Fitting a two-helix minibinder to a prophage tail fiber domain

The surface this binder covers has two parts: the face of a long helix, where greasy side chains sit among charged ones, and a neighboring patch of strands and loops. It belongs to a prophage tail fiber N-terminal domain-containing protein from Enterobacterales, and the 63-residue minibinder lays two helices across it.

The target sequence is: MSVLISGVLTDGAGLPMSGYHIILKARQNTSAVVMRTVATVVTGSAGEYAFGAQTGRYDVYLRSCIEREYCVGDISVYDDSKPGTLNDFLTALDEGDLKPDVVKRFEEMVAQAQQSAEAAAESERQAGQHVADAQQIKSDCETLADNVQQNAEDV

The starting binder is: QRRFKNRDERIDYIMREMVEDFNERVEERIRRDGGDPESLRAFIEEVPRELLRDFRTLLALFR

The predicted pose of the binder on its target:
């Protein structure tokens, strides 16, 4: 028996999350976690999705244009579960409101990571310039040595 | 048994995974390319914006 999970994925501004992959992974062994993909559903142009889920426990992943899938939670499907949206199943055990500063906290984390990446990129660029400078010095020294040898032979 | 104790722990996990993915991809590009400056600069400028967009999208799942 399967339970219908369906709905529309939208972002915080109400725009459709089109082309997102919803991936359900089932655990096959509770004593040793073995994950097997049991469903992959791609949202439509309006963000719509629909799939039947057998009873069981699943980790749910989303994948977007970044290519890395992210675990967004786990769901439990029972024989008596009512059809509903993915959010209904993901939030069945959630309590409380989202913290008001969560987006700002993430923005700060990303900004710090970007600054670190910029510093690493600049360090790499400077290392390349130092190698180029050393190569030029070596070439200049070789030219000078050739000139000294040529001058001695002319005398 | 449960993957996450609560919604805040789940969101914190997602935040860390997204930033860790970015950091790993920057390191790989530096290692592999020997520092193609144009490719690396474009990546460092573009992917943070995509992360922020994806994160806002993921938060809609937890409204």
């Amino acid at each position: 028996m399967s339970v219908l999970i369906s709905g529309v994925l939208t972002d915080g501004a109400g725009l459709p999350m089109s082309g997102y992959h919803i991936i359900l992974k089932a655990r096959q062994n509770t004593s040793a976690v073995v994950m097997r993909t049991v469903a992959t559903v791609v949202t439509g142009s309006a963000g719509e999705y629909a799939f039947g889920a057998q009873t069981g426990r699943y980790d749910v992943y989303l994948r977007s244009c970044i290519e890395r899938e992210y675990c967004v939670g786990d769901i439990s499907v029972y024989d008596d579960s009512k059809p509903g949206t993915l959010n209904d199943f993901l939030t069945a055990l959630d309590e409380g409101d989202l913290k008001p500063d969560v987006v700002k906290r993430f923005e700060e984390m990303v900004a710090q990571a970007q600054q670190s990446a910029e510093a690493a990129a600049e360090s790499e660029r400077q290392a390349g310039q130092h190698v180029a400078d050393a190569q030029q010095i070596k070439s200049d020294c070789e030219t000078l040595a050739d000139n000294v040898q040529q001058n001695a032979e002319d005398v | 048994q449960r993957r996450f104790k609560n919604r805040d722990e789940r969101i914190d996990y997602i935040m860390r995974e997204m930033v860790e993915d970015f950091n790993e991809r920057v390191e790989e590009r530096i290692r592999r390319d020997g520092g193609d400056p144009e490719s690396l600069r474009a990546f460092i400028e573009e992917v943070p914006r995509e992360l922020l967009r994806d994160f806002r999208t993921l938060l809609a799942l937890f409204r």

Structures and outcomes alike are computed, not measured, with each swap's effect inferred from the predicted interface. Every variant is built on the best design so far, called the baseline, and compared with it.

What happens with R3K/L61I? Predicted binding is about the same, and the baseline stays. In the binder's opening loop, R3 forms a salt bridge with target D59, whereas the lysine sits near the like-charged target R57. On the second helix, isoleucine keeps the leucine's contacts with target L9 and L62, along with its backbone hydrogen bond to N87.

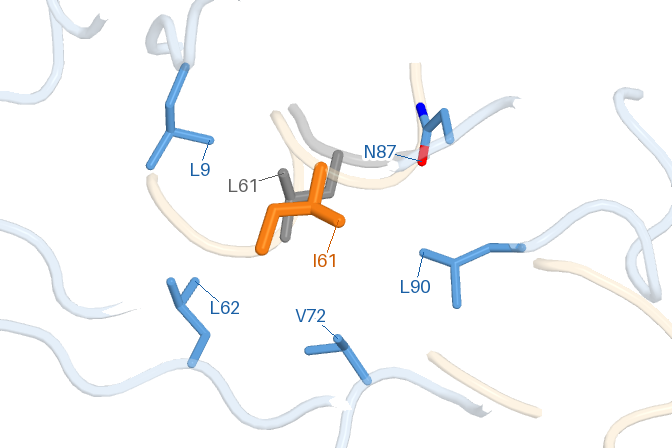
L61I beside target L9, L62, V72, N87 and L90, with the old side chain in gray, the new one in orange and target residues in blue. These views use one predicted model apiece and draw its polar contacts as dashes; the discussion ignores those that don't recur across predictions.

How does T57V, on the second helix, fare? The modelled interaction gets stronger. Threonine rests against target D11 and M17, and valine keeps both while adding L9 and Y20. The two side chains have nearly the same shape, so trading a hydroxyl for a methyl probably suits this largely nonpolar spot. T57V joins the baseline.

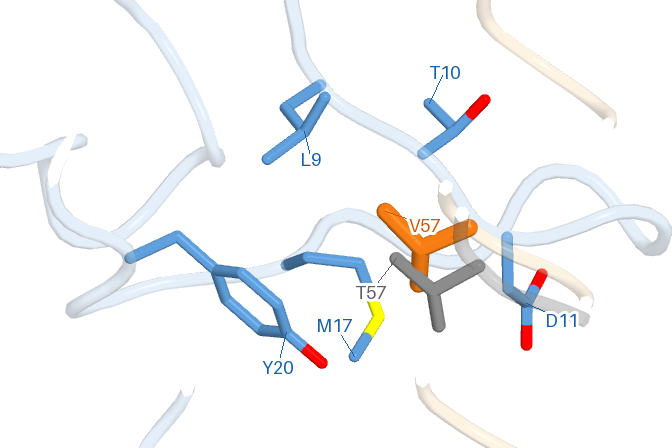
T57V among target L9, D11, M17 and Y20.

What about F22V, on the first helix? It comes out far behind in the prediction. The phenylalanine lies over target A113 and A117, while valine only grazes A113. Alanines leave a shallow surface on a helix, and valine seems too short to cover it.

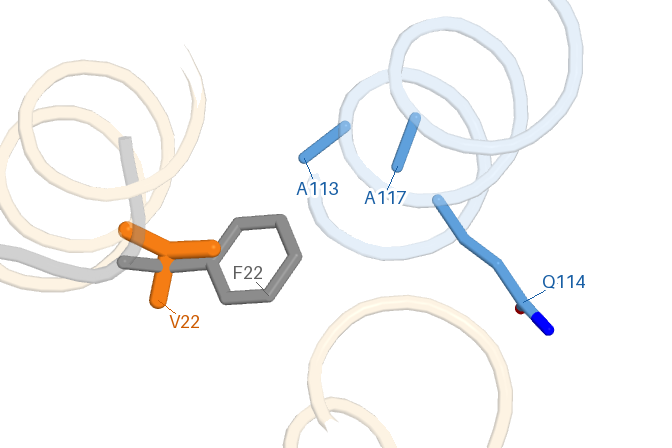
F22V next to target A113, Q114 and A117.

Where does R7Y/F22D land? Predicted binding is much weaker. Near the start of the first helix, tyrosine keeps the arginine's contact with target L98 and adds D94 and G96. The aspartate, though, finds no lasting partner where the ring covered target A113 and A117. That loss is the likelier cause given F22V, although the two swaps are not separated.

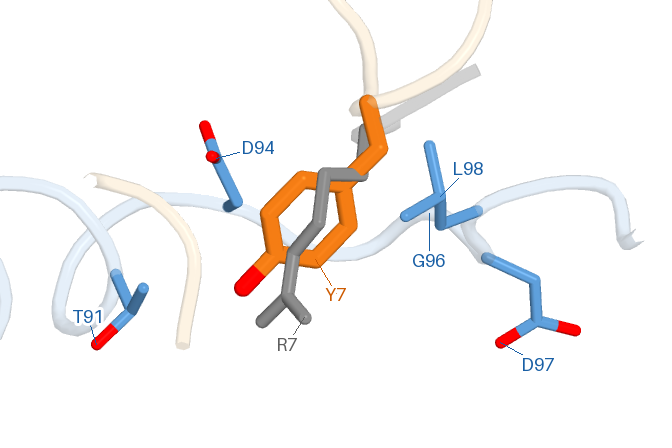
R7Y near target D94, G96 and L98.

What does L51D/L52R do on the second helix? The modelled interaction gets far weaker, and the binder cannot be placed reliably. In the baseline both leucines lean on target F106, and L52 also meets E107. Putting charges against an aromatic ring is plausibly costly, but there are no dependable new contacts to confirm this.

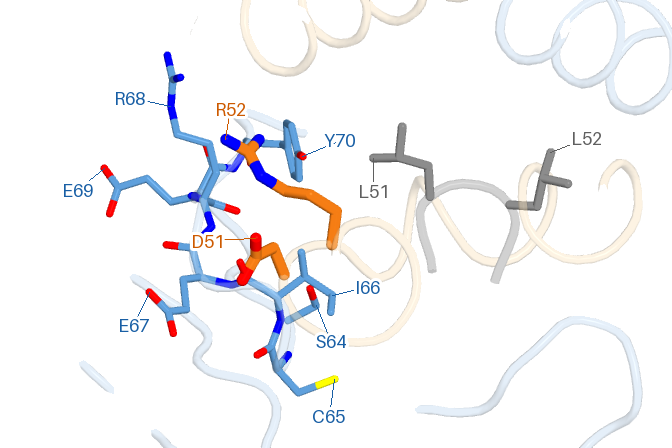
L51D/L52R with the variant laid onto the baseline's pose, showing target residues S64 through Y70.

How does M18L compare, midway along the first helix? It falls far behind in the prediction, with no trustworthy binding position. The methionine touches target Y70 and F106, linking the strand patch to the long helix. Leucine is similarly greasy but branched, so the site may need methionine's slender, flexible shape.

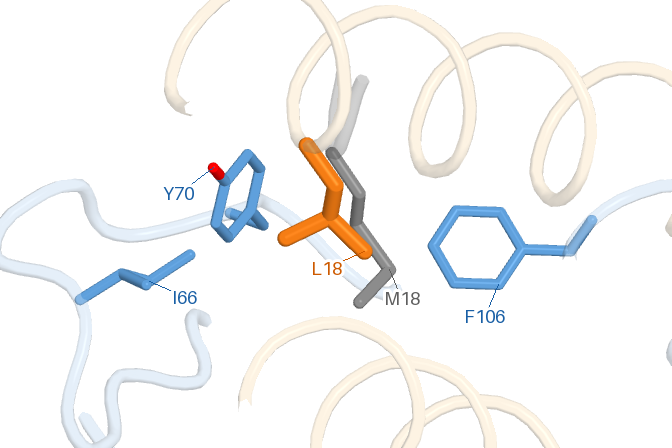
M18L with target I66, Y70 and F106.

What comes of M15N/I44V/R56F/F62Y? Predicted binding drops sharply, and the binder's placement becomes uncertain. In the baseline, M15 lies against target R105, F106 and M109, I44 against A117 and E118, and R56 pairs with E107, while F62 makes only glancing contacts. The swaps remove nonpolar bulk and a salt bridge together, so none can be singled out.

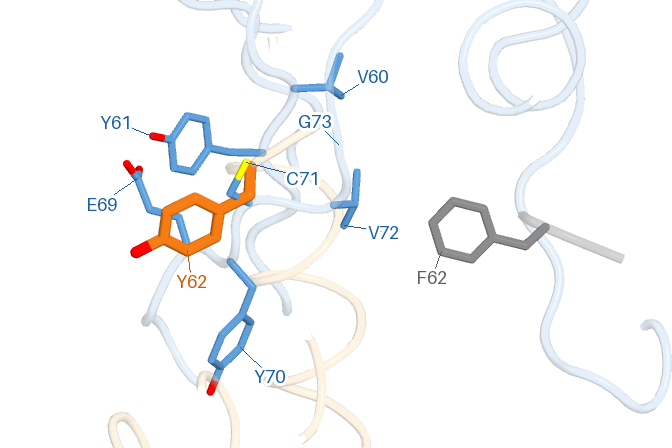
F62Y with the variant laid onto the baseline's pose, showing target V60, Y61 and E69 through G73.

And M18E? The modelled interaction is much weaker, again without a dependable arrangement of the two chains. Glutamate has roughly methionine's reach but would bring a charge between target Y70 and F106. Together with M18L, this suggests that both shape and nonpolar character matter here.

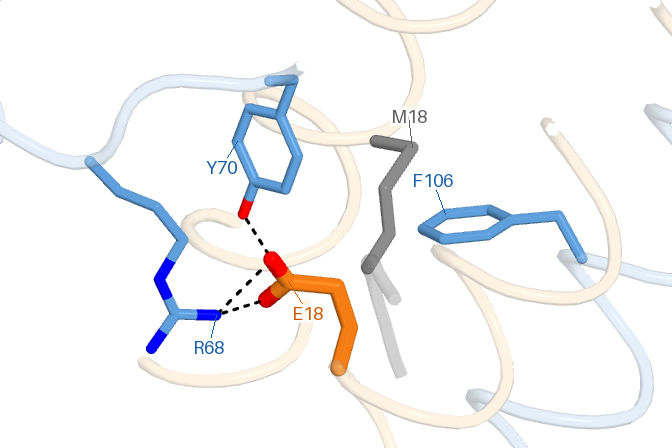
M18E with target R68, Y70 and F106.

What changes with A60M, late in the second helix? The prediction is about level, so the alanine stays. It only skims the target loop from T10 to G12, whereas methionine settles against D11 and G12. Extra contact along this small, polar edge apparently adds little.

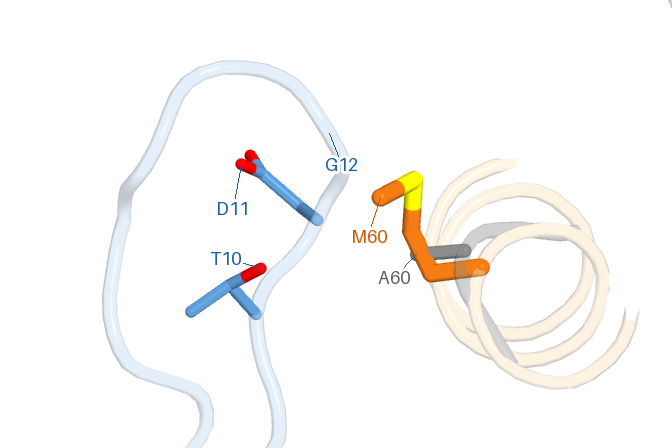
A60M beside target T10, D11 and G12.

How does F22W turn out? Predicted binding is far weaker. Tryptophan keeps no consistent hold on the target where phenylalanine covered A113 and A117, and binder L40 loses target A121. With smaller, charged and larger replacements all behind, phenylalanine's particular fit looks important.

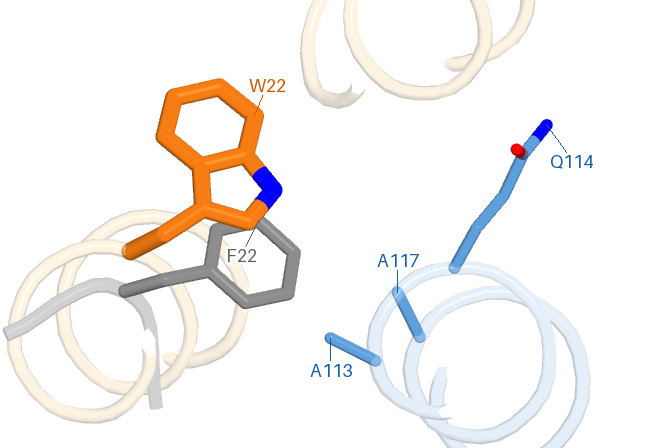
F22W next to target A113, Q114 and A117.

What is the effect of M15V/R25V/P48N/F55V? The variant comes out far behind in the prediction, and where it would sit is unclear. Baseline M15 and F55 both press on target F106, P48 meets V110 and Q114, and R25 hydrogen bonds to the backbone of I66. Shorter side chains at 15 and 55 may leave the long helix poorly covered, though the other swaps could contribute.

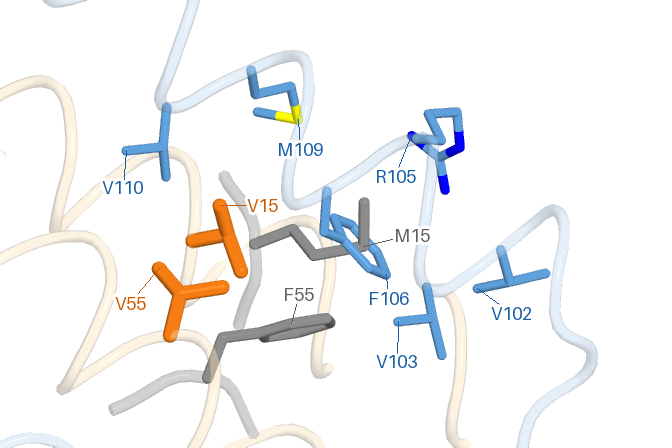
M15V and F55V near target V102, V103, R105, F106 and M109.

What does D8Q/P37L bring? Predicted binding is stronger, and both swaps enter the baseline. On the first helix, glutamine keeps the aspartate's contact with target K99, adds L98 and hydrogen bonds to the K99 backbone. On the second, leucine reaches target E124 and R125, where proline had no regular contact. Leucine also suits a helix better than proline, but either swap could account for the gain.

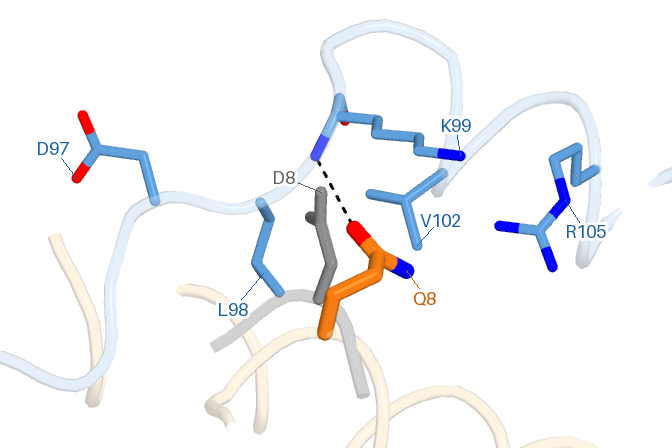
D8Q near target D97, L98, K99 and R105.

How does R10L play out on the first helix? The modelled interaction weakens greatly. In this baseline the arginine lies on target G73 and forms salt bridges with D74 and E95, while leucine merely brushes C71. Binder R7 and Q8 also lose target L98. A short, uncharged side chain seems ill matched to this acidic neighborhood.

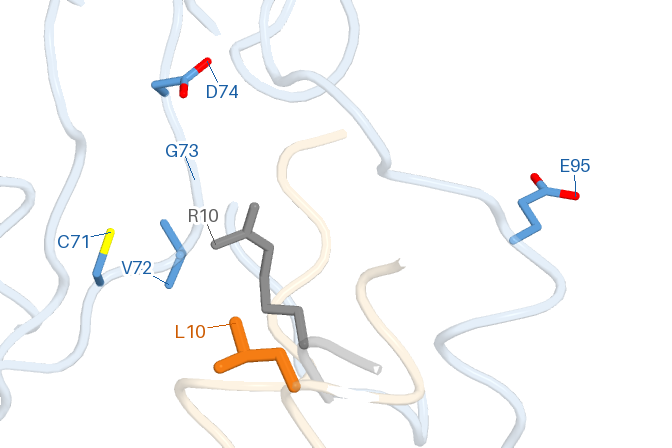
R10L with target C71, G73, D74 and E95.

What about Q1S, at the binder's tip? Predicted binding is essentially unchanged, and the swap is not kept. Glutamine hardly reaches target R57, and serine is just as loosely associated with R27 and R57, so there appears to be little at stake.

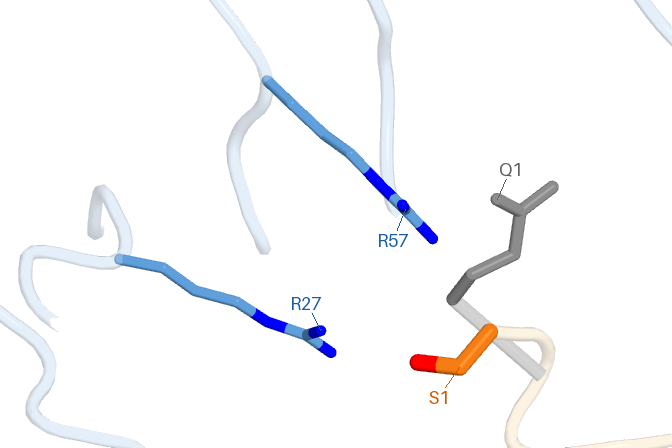
Q1S near target R27 and R57.

Where does L52V leave the design? It comes out behind in the prediction. Valine still meets target F106 and E107 but loses the leucine's contact with V110, and binder F22 slips off target Q114. The shorter side chain probably covers the long helix less fully.

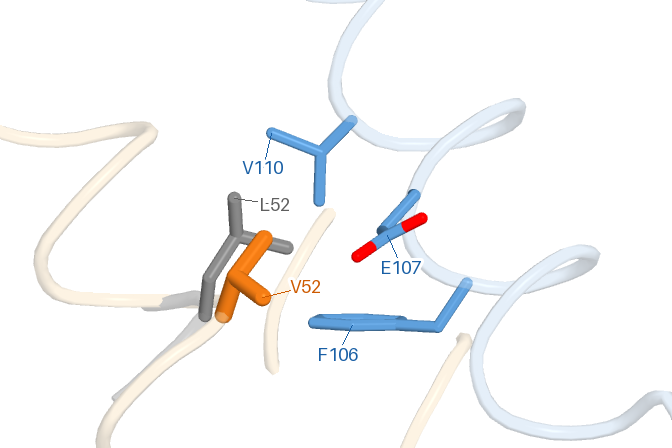
L52V against target F106, E107 and V110.

What happens with R10K? Predicted binding is weaker, though the drop is smaller than with leucine. Lysine pairs with target D94 but gives up the arginine's contacts with G73, D74 and E95. Positive charge seems to do part of the job, with arginine's broad, flat tip perhaps supplying the rest.

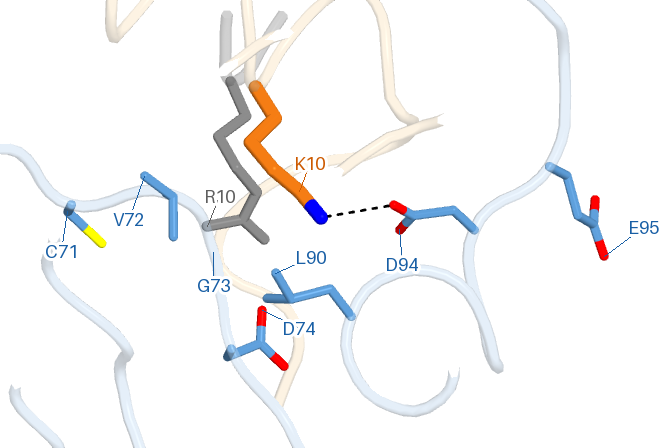
R10K with target G73, D74, D94 and E95.

How does R7K/D12E/R25I/L52V fare? The modelled interaction gets stronger, and this variant becomes the baseline. Lysine at 7 keeps target L98 and the hydrogen bond to the G96 backbone, while shifting from E95 to D94. Glutamate at 12 preserves the salt bridge to target R105. Isoleucine at 25 nestles against target I66 and R68, where the arginine had no stable contact in the preceding baseline. Valine at 52 again loses target V110. Since L52V alone is behind, the gain presumably comes from its companions, with the new nonpolar contact at 25 one candidate.

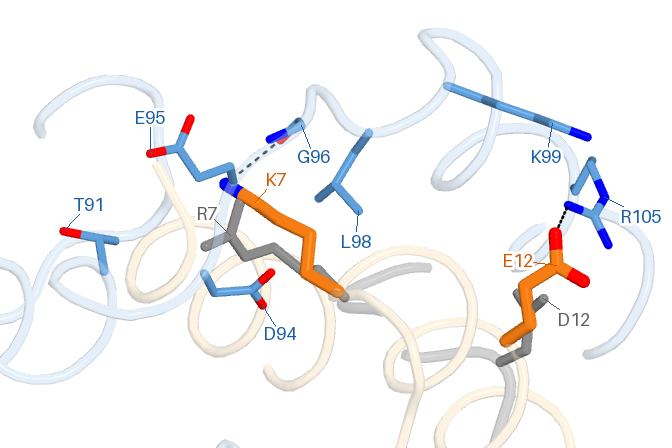
R7K and D12E near target D94, E95, G96, L98 and R105.

What comes of K7R/V19L/D21Y/R63H? Predicted binding is much weaker. Arginine at 7 gains a salt bridge with target D94, leucine at 19 extends from target M109 to F106 and V110, and position 63 stays peripheral. Tyrosine at 21 touches target I66 and R68 but forfeits the aspartate's salt bridge to R68 and hydrogen bond to Y70. Binder I25 also loses target I66. Disruption around position 21 is a reasonable suspect, though it is not tested alone.

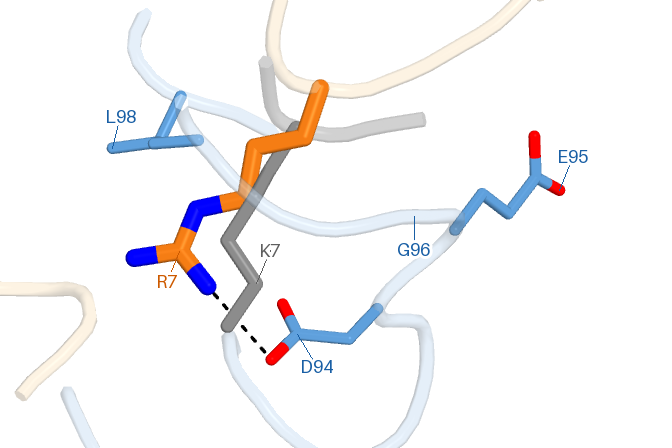
K7R beside target D94, E95, G96 and L98.

And Q8D/F62V? The prediction barely moves, so the baseline stands. Aspartate trades the glutamine's contacts with target L98 and K99 for a hydrogen bond to the D97 backbone, and valine meets target V72 as phenylalanine did. Neither position appears very demanding here, unless the effects cancel.

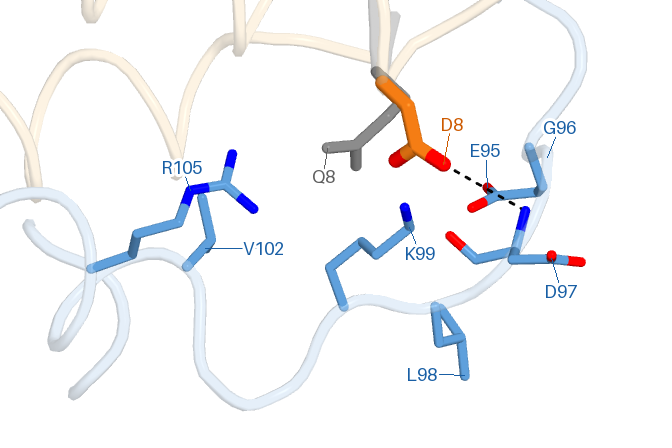
Q8D near target D97, L98 and K99.

The best design overall carries R7K/D8Q/D12E/R25I/P37L/L52V/T57V. Its interface is predicted with confidence, and its modelled interaction is far stronger than the starting binder's.

Its sequence is: QRRFKNKQERIEYIMREMVEDFNEIVEERIRRDGGDLESLRAFIEEVPRELVRDFRVLLALFR

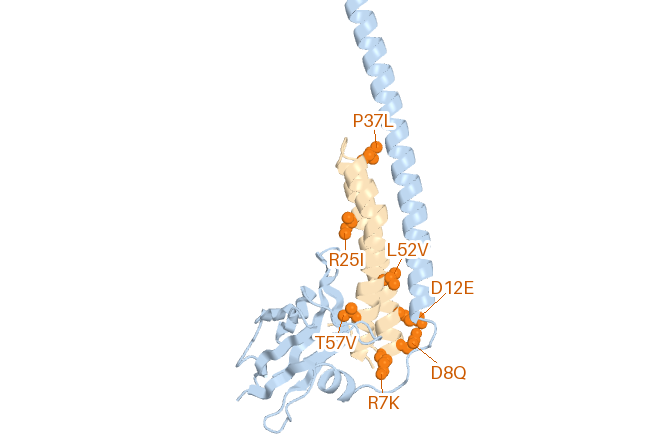
The whole final complex, with the target in pale blue, the binder in pale orange and the side chains that differ from the start as orange spheres.

For this target, the predictions favor a closely fitted nonpolar core along the long helix. The clearest preferences are methionine at binder position 18, between target Y70 and F106, and phenylalanine at 22, over target A113 and A117. Binder M15, L51 and F55 also belong to this core, though their evidence comes only from combined swaps. At 52, leucine is favored over valine in a direct comparison, even though the best design carries valine. Across on the strand patch, a small nonpolar side chain at 57 suits target L9, M17 and Y20.

Around that core, the predictions favor arginine at binder position 10, near target C71 to G73. The best design also sets acidic side chains at 12 and 21 against target R105 and R68, R56 against target E107, and nonpolar residues at 25 and 37, although none of these is tested in isolation. Positions 1 and 60 look tolerant. What the predictions discourage is putting charge into the core, shrinking or reshaping its side chains, and assuming that a similar residue, such as leucine for methionine or lysine for arginine, will do the same job.